# Substitutions in a nanobody against an Imm33-like domain-containing protein

The target was an Imm33-like domain-containing protein: MHLEDLQKQICEKYNSEYIPLDDMEMVAFAMQSLGQQPIYAVRMVLEKEENVSWFIHCGEYSSASDFYQAMHVSHLHQYLPEILPYLALEPGFQVIIDKHGYEDVWLNPIAQ

The starting nanobody, numbered sequentially along its chain, was: EVQLVESGGGLVQPGGSLTLSCAASGFTDSSYEDAWYRQAPGKKRELVAAISGDGSTSYMDSVKGRFTISRDNAKNSVYLQMNSLRAEDTAVYYCARWSFGYLSPPSWGQGTLVTVSS

All structures and outcomes described here were computed, and remain predictions untested by measurement.

## Design 1: Trp98Arg + Tyr102Asn + Pro106Ala

Trp98Arg + Tyr102Asn + Pro106Ala was predicted to be highly detrimental to binding relative to the starting design, which remained the running best. In the binder's original CDR3, Trp98 and Tyr102 had hydrogen-bonded to target Gln94 and lain against target Asn108 and Pro109, while Pro106 rested on target Trp106. The variant could not be placed reliably. Losing so much ring surface may have been responsible, but no single substitution could be blamed.

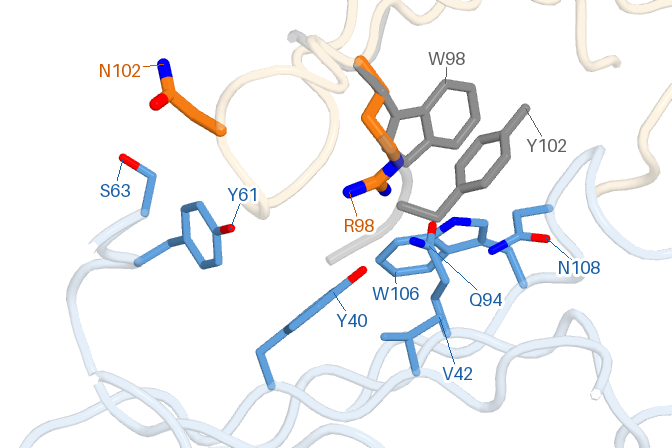
Tyr102Asn and Trp98Arg overlaid on the earlier pose, with old side chains gray, new ones orange, and target residues including Tyr40, Gln94 and Asn108 blue. These views use one predicted model apiece and draw its polar contacts as dashes; only those that persist from model to model count as bonds in the text.

## Design 2: Ser104Met

Ser104Met was favorable for predicted binding and was carried forward. Like serine, binder Met104 lay against target Tyr61, but its backbone hydrogen bond moved from target Tyr40 to Gln94. Binder Pro105 gained contact with target Trp106, whereas binder Trp98 lost target Gln94 and binder Tyr102 lost its backbone bond to target Tyr40. Methionine's flexible, nonpolar side chain may have covered the tyrosine ring better, although these mixed changes did not fully explain the gain.

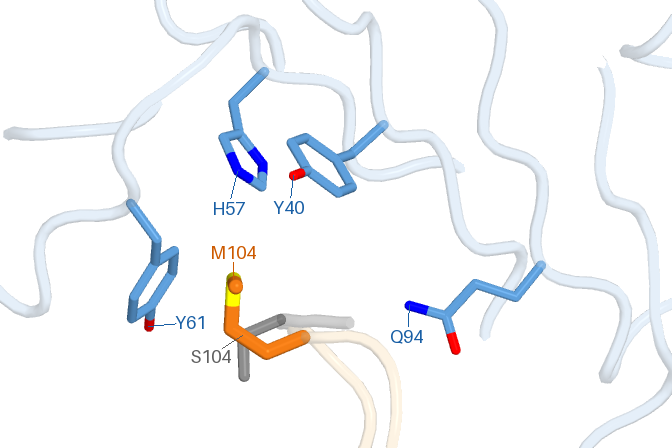
Ser104Met beside target Tyr40, His57, Tyr61 and Gln94.

## Design 3: Tyr102Gly + Leu103Thr + Met104Gly

For Tyr102Gly + Leu103Thr + Met104Gly, binding was expected to be much weaker than the running best's. The original residues had covered a largely hydrophobic target surface including Met44, Phe55, Tyr61 and Ile110. The variant adopted a different pose, with binder Thr103 and Gly104 making backbone hydrogen bonds to target Asn51. Presumably the smaller side chains and more flexible loop could no longer hold the original site.

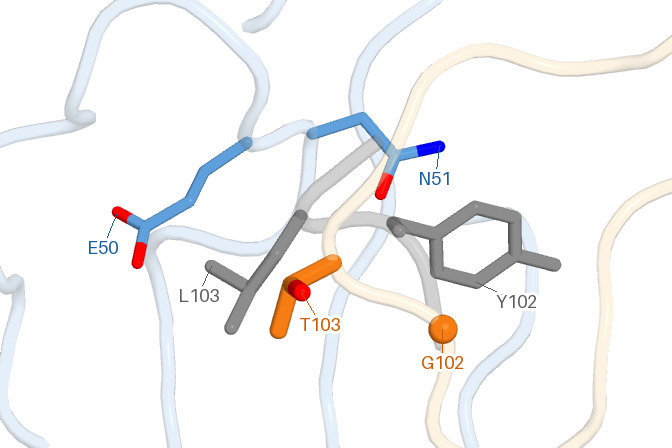
Tyr102Gly and Leu103Thr near target Glu50 and Asn51, with the old binder overlaid on the new pose.

## Design 4: Ala35Ile + Tyr102Met + Leu103Glu

Ala35Ile + Tyr102Met + Leu103Glu was modelled as probably a much worse binder, with no dependable position on the target. Binder Ala35, in CDR1, had only grazed target Pro109, whereas binder Tyr102 had met target Met44 and Asn108 through Ile110. Binder Leu103 had contacted target Phe55 and Tyr61, where burying a charged glutamate would plausibly be costly, though its effect was not isolated.

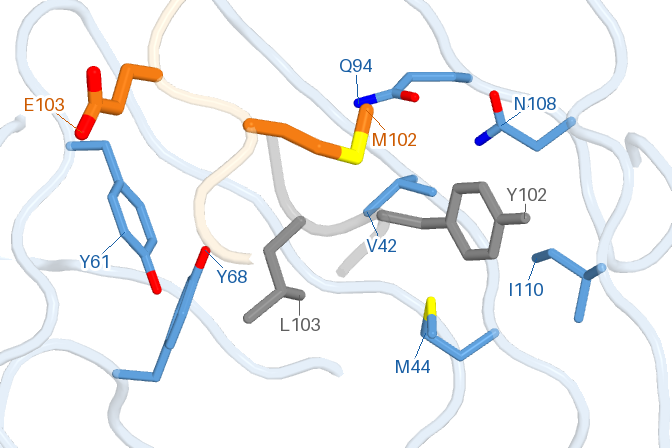
Tyr102Met and Leu103Glu overlaid on the earlier pose, near target Met44, Tyr61 and Ile110.

## Design 5: Tyr102Phe + Pro105Ser + Pro106Ser

Comparing Tyr102Phe + Pro105Ser + Pro106Ser with the running best gave a large predicted advantage to the running best. Binder Pro105 had sat against target Tyr40, Ile96 and Trp106, with binder Pro106 also on that tryptophan. The variant's placement was uncertain. Phenylalanine kept a ring at position 102, but the serines gave up nonpolar surface and backbone rigidity, a possible reason for the loss.

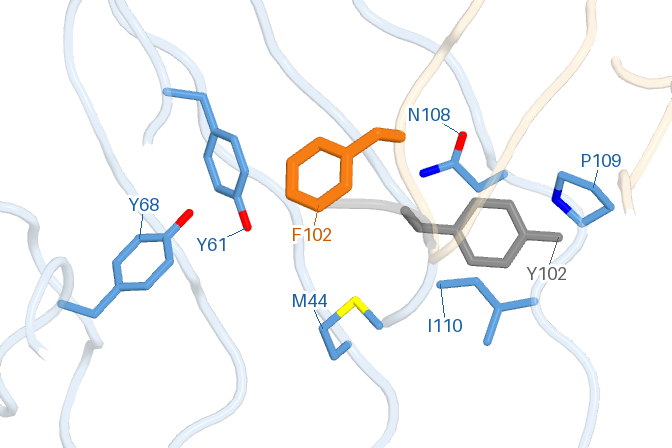
Tyr102Phe overlaid on the earlier pose, near target Met44, Asn108, Pro109 and Ile110.

## Design 6: Pro105Leu

The computed consequence of Pro105Leu was greatly weakened binding. Proline's contacts with target Tyr40, Ile96 and Trp106 gave way to no well-defined interface. Leucine is chemically suited to such a patch, so the difficulty may have been the shape of this particular binder loop, which carried Met104 immediately before it.

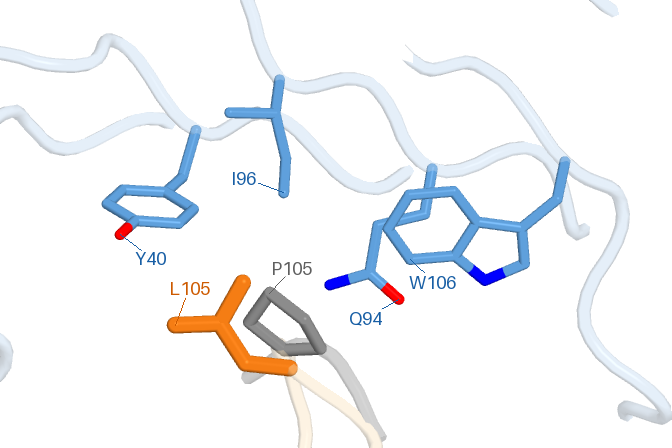
Pro105Leu overlaid on the earlier pose, near target Tyr40, Gln94, Ile96 and Trp106.

## Design 7: Met104Val

Met104Val was predicted to be strongly detrimental to binding relative to the running best. Binder Met104 had leaned on target Tyr61 and bonded through its backbone to target Gln94; with valine, no trustworthy complex emerged. Valine branches at its β-carbon, right beside the main chain, and may have disfavored a loop conformation open to both serine and methionine.

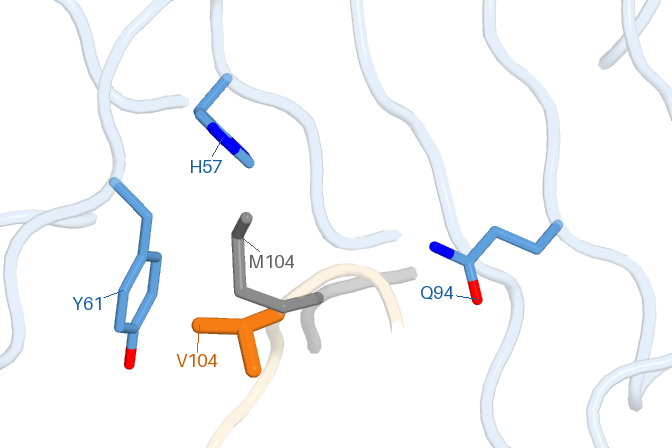
Met104Val beside target His57, Tyr61 and Gln94.

## Design 8: Pro105Trp

Pro105Trp was very unfavorable for modelled binding. The compact binder proline had fitted against target Tyr40, Ile96 and Trp106, whereas the tryptophan variant had no convincing orientation. Although an indole can pack well with aromatic residues, it was probably too bulky for this space.

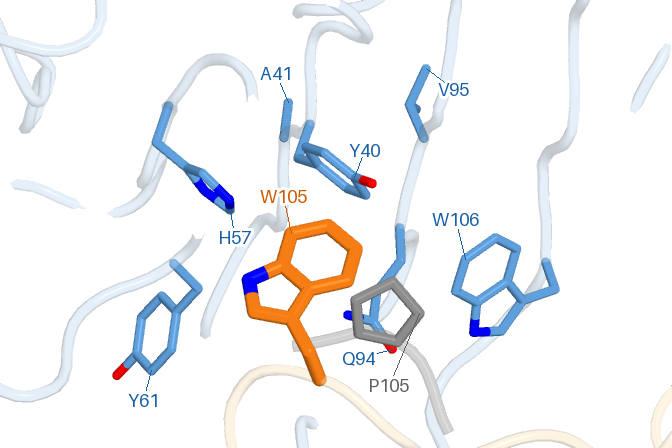
Pro105Trp among target Tyr40, His57, Tyr61, Gln94 and Trp106.

## Design 9: Ser58Tyr + Met104Ser + Pro105Leu

For Ser58Tyr + Met104Ser + Pro105Leu, binding was expected to be stronger than the running best's, and all three substitutions were carried forward. In the binder's CDR2, Ser58 had lacked a persistent partner, whereas Tyr58 reached target Ile110. Binder Ser104 recovered its backbone hydrogen bond to target Tyr40 and stayed against Tyr61. Binder Leu105 kept target Tyr40 and Ile96 while exchanging Trp106 for Pro38.

Elsewhere, binder Lys44 gained a hydrogen bond to the backbone of target Lys13, and binder Leu47 and Phe100 met target Ile110 and Tyr61, respectively. Binder Ala50 lost target Pro109, and binder Trp98 lost target Asn108 and Pro109. Since Pro105Leu alone had fared badly, its effect evidently depended on context. The smaller Ser104 may have let the loop accommodate leucine, or Tyr58 may have compensated; these possibilities were not separated.

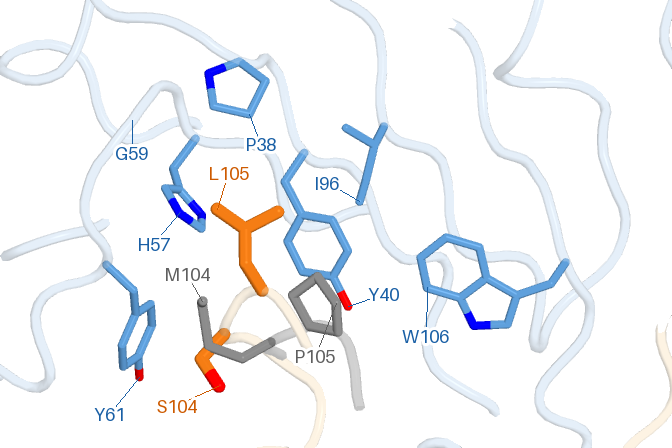
Pro105Leu and Met104Ser beside target Pro38, Tyr40, Tyr61 and Ile96.

## Design 10: Leu103Val

Leu103Val was modelled as probably a far worse binder than the new running best. Binder Leu103 had nestled against target Met44, Phe55 and Tyr61, and the variant could not be positioned with confidence. Valine is also nonpolar, but it is shorter and β-branched, suggesting that this cluster required reach and shape as well as hydrophobicity.

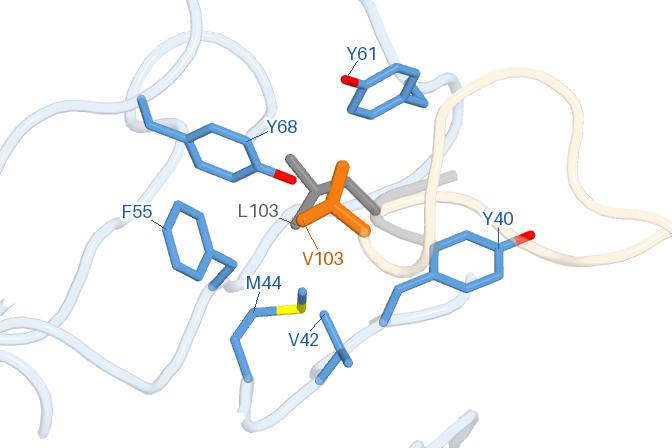
Leu103Val among target Val42, Met44, Phe55 and Tyr61.

## Design 11: Leu103Asn

Between Leu103Asn and the running best, the predicted advantage lay heavily with the running best. No reliable arrangement replaced leucine's contacts with target Met44, Phe55 and Tyr61. Asparagine roughly shares leucine's outline, but its amide is costly to remove from water. Together with the valine result, this suggested that binder position 103 needed both the shape and the nonpolar character of leucine.

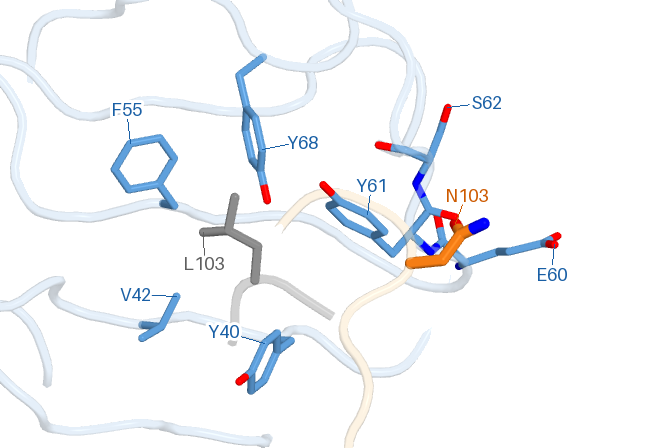
Leu103Asn overlaid on the earlier pose, near target Phe55, Tyr61 and Tyr68.

## Design 12: Tyr102Phe

The computed consequence of Tyr102Phe was roughly preserved binding, and the running best kept its tyrosine. Binder Phe102 retained the backbone hydrogen bond to target Tyr40 and the contact with target Ala111. It also touched target Ile110, while binder Leu103 reached target Tyr68, without evident net benefit. The hydroxyl therefore appeared dispensable, consistent with a hydrogen bond made by the main chain.

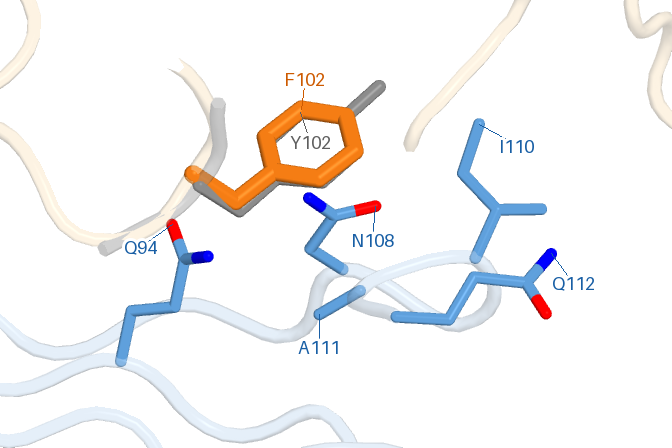
Tyr102Phe beside target Asn108, Ile110 and Ala111.

## Design 13: Ser104Thr

Ser104Thr was predicted to be severely detrimental to binding relative to the running best. Binder Ser104 had adjoined target Tyr61 and bonded through its backbone to target Tyr40, but the variant's binding mode was unresolved. Threonine keeps the hydroxyl and adds only a methyl group on the β-carbon. Like the earlier valine, it pointed to an intolerance of β-branching here.

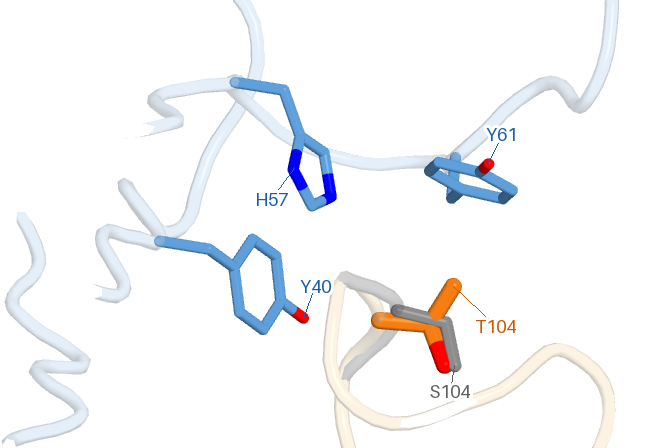
Ser104Thr beside target Tyr40, His57 and Tyr61.

## Design 14: Tyr102Met

Tyr102Met was highly unfavorable for predicted binding. Binder Tyr102 had rested on target Ala111 with its backbone bonded to target Tyr40, whereas methionine yielded no credible complex. Because phenylalanine had been tolerated, a flat, rigid ring seemed to matter more than hydrophobicity alone, perhaps by steadying the loop.

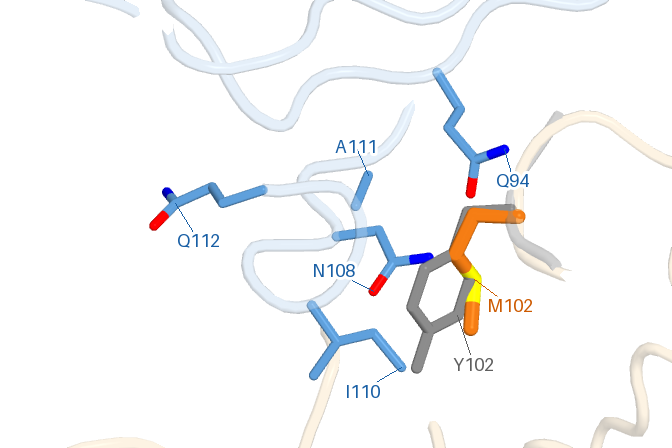
Tyr102Met beside target Gln94, Asn108, Ile110 and Ala111.

## Design 15: Tyr102Ser + Ser104Leu + Leu105Trp

For Tyr102Ser + Ser104Leu + Leu105Trp, binding was expected to be far weaker than the running best's. The substitutions removed the binder's ring beside target Ala111 and added bulk at positions that had faced target Tyr61, Pro38, Tyr40 and Ile96. Lost packing or crowding could each have contributed, but the variant's geometry was too uncertain to say.

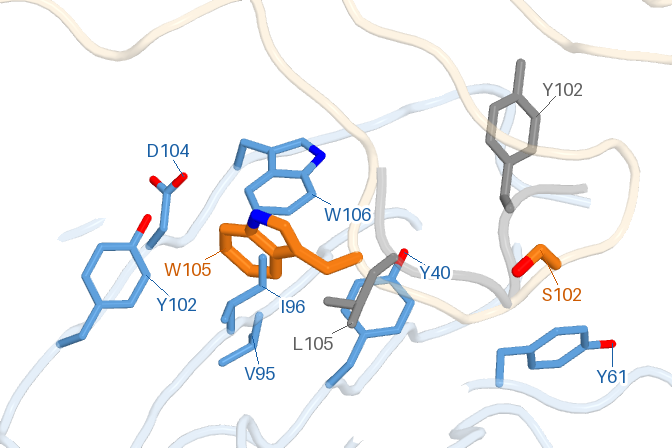
Leu105Trp and Tyr102Ser overlaid on the earlier pose, near target Tyr40, Tyr61, Ile96 and Trp106.

## Design 16: Tyr102Ser

Tyr102Ser alone was modelled as probably a much worse binder. Serine could in principle have kept the backbone hydrogen bond to target Tyr40, but it offered little surface to target Ala111, and the variant found no secure placement. This reinforced the inference that binder position 102 needed an aromatic ring.

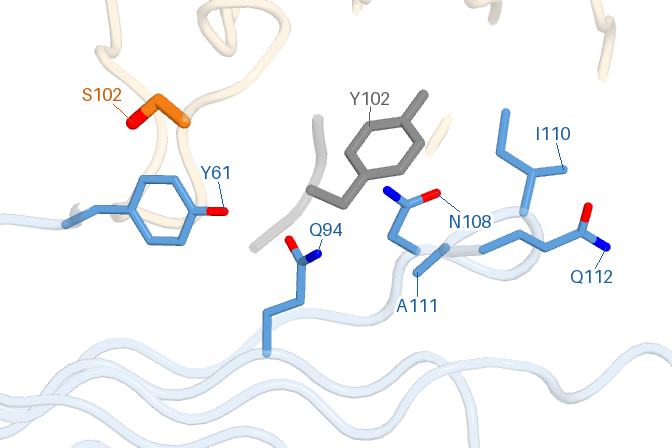
Tyr102Ser overlaid on the earlier pose, near target Asn108, Ile110 and Ala111.

## Design 17: Tyr102Met + Leu103Ile + Ser104Leu

Setting Tyr102Met + Leu103Ile + Ser104Leu against the running best gave a wide predicted advantage to the running best. This binder segment had engaged target Tyr40, Met44, Phe55, Tyr61 and Ala111, and its new contacts could not be assigned. Tyr102Met had been very damaging alone, so the result said little about the other two substitutions.

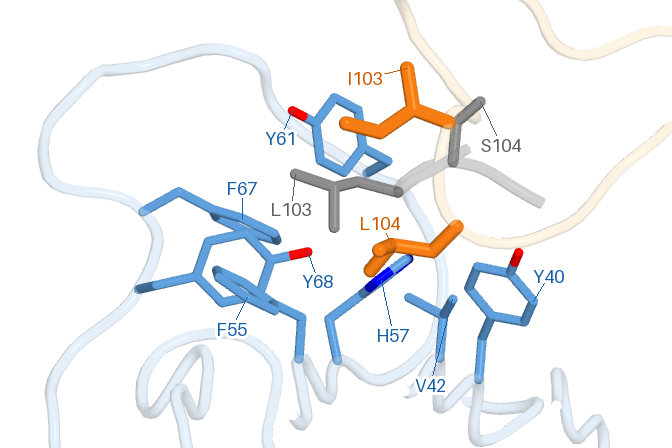
Leu103Ile and Ser104Leu overlaid on the earlier pose, near target Tyr40, Phe55, His57 and Tyr61.

## Design 18: Trp98Arg + Ser104Gly + Leu105Pro

The computed consequence of Trp98Arg + Ser104Gly + Leu105Pro was sharply weakened binding, with no clear binding mode. Binder Trp98 had only brushed the target, while Ser104 and Leu105 had engaged target Pro38, Tyr40, Tyr61 and Ile96. Proline had served at position 105 earlier, so the new charge or glycine's flexibility may have mattered more, although neither was tested alone.

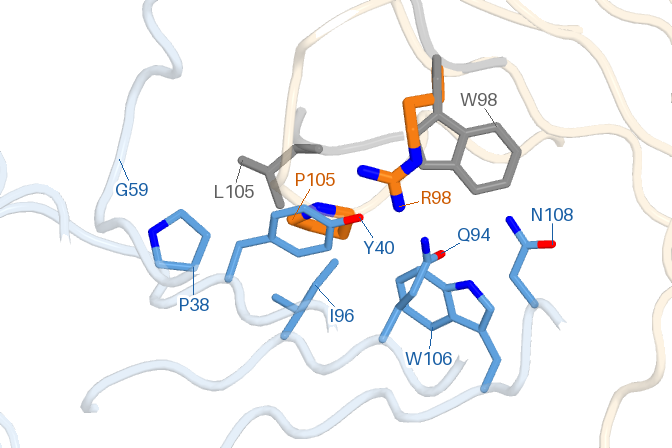
Leu105Pro and Trp98Arg overlaid on the earlier pose, near target Pro38, Tyr40, Gln94 and Trp106.

## Design 19: Leu105Tyr

Leu105Tyr was predicted to be highly detrimental to binding relative to the running best. Binder Tyr105 still met target Tyr40 and Ile96 but lost leucine's contact with target Pro38, and binder Pro106 came away from target Tyr40. As with tryptophan, a large aromatic side chain seemed to fit this patch poorly.

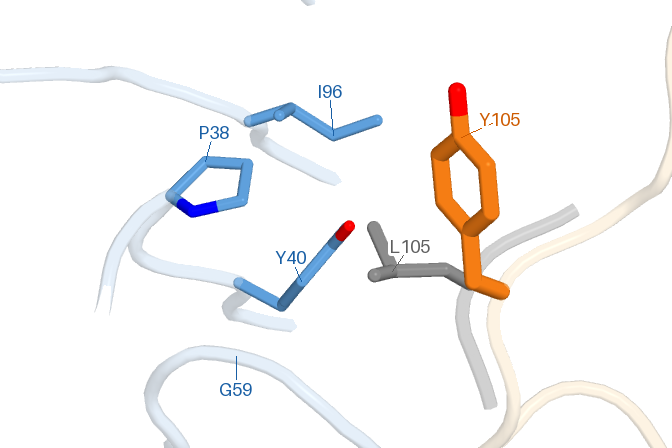
Leu105Tyr beside target Pro38, Tyr40, Gly59 and Ile96.

## The final design: Ser58Tyr + Pro105Leu

Design 9 was the best overall and was predicted to bind far better than the start. With position 104 back to serine, its net change was Ser58Tyr + Pro105Leu.

Its sequence was: EVQLVESGGGLVQPGGSLTLSCAASGFTDSSYEDAWYRQAPGKKRELVAAISGDGSTYYMDSVKGRFTISRDNAKNSVYLQMNSLRAEDTAVYYCARWSFGYLSLPSWGQGTLVTVSS

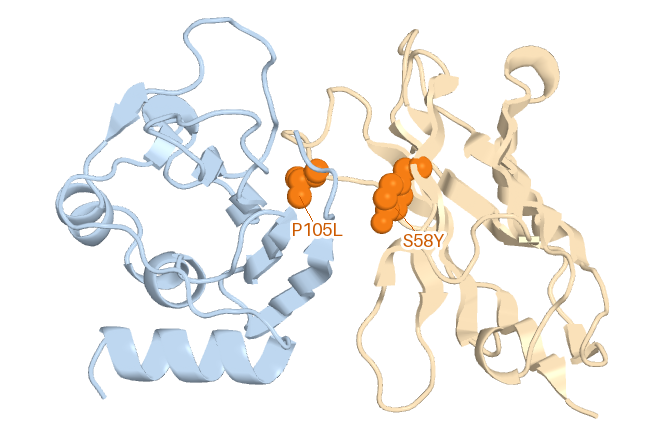
The whole final complex, with the target pale blue, the binder pale orange, and the Ser58Tyr and Pro105Leu side chains as orange spheres.

The predictions favored an interface carried by binder CDR3 positions 102 to 106. They preferred tyrosine or phenylalanine at 102, and leucine at 103 against target Met44, Phe55 and Tyr61. Position 104 suited an unbranched residue, and 105 a nonpolar one of modest size against target Tyr40 and Ile96. These choices appeared linked: Met104 worked with Pro105, whereas Leu105 worked with Ser104 and with Tyr58, which touched target Ile110.

Around this core, binder Tyr37, Pro106 and Trp108 contacted target Trp106, binder Leu47 covered target Pro109 and Ile110, and binder Arg45 formed a salt bridge with target Asp104, although none was varied alone. The predictions argued against nonaromatic residues at binder position 102, shorter or polar ones at 103, β-branching at 104 and large aromatic rings at 105.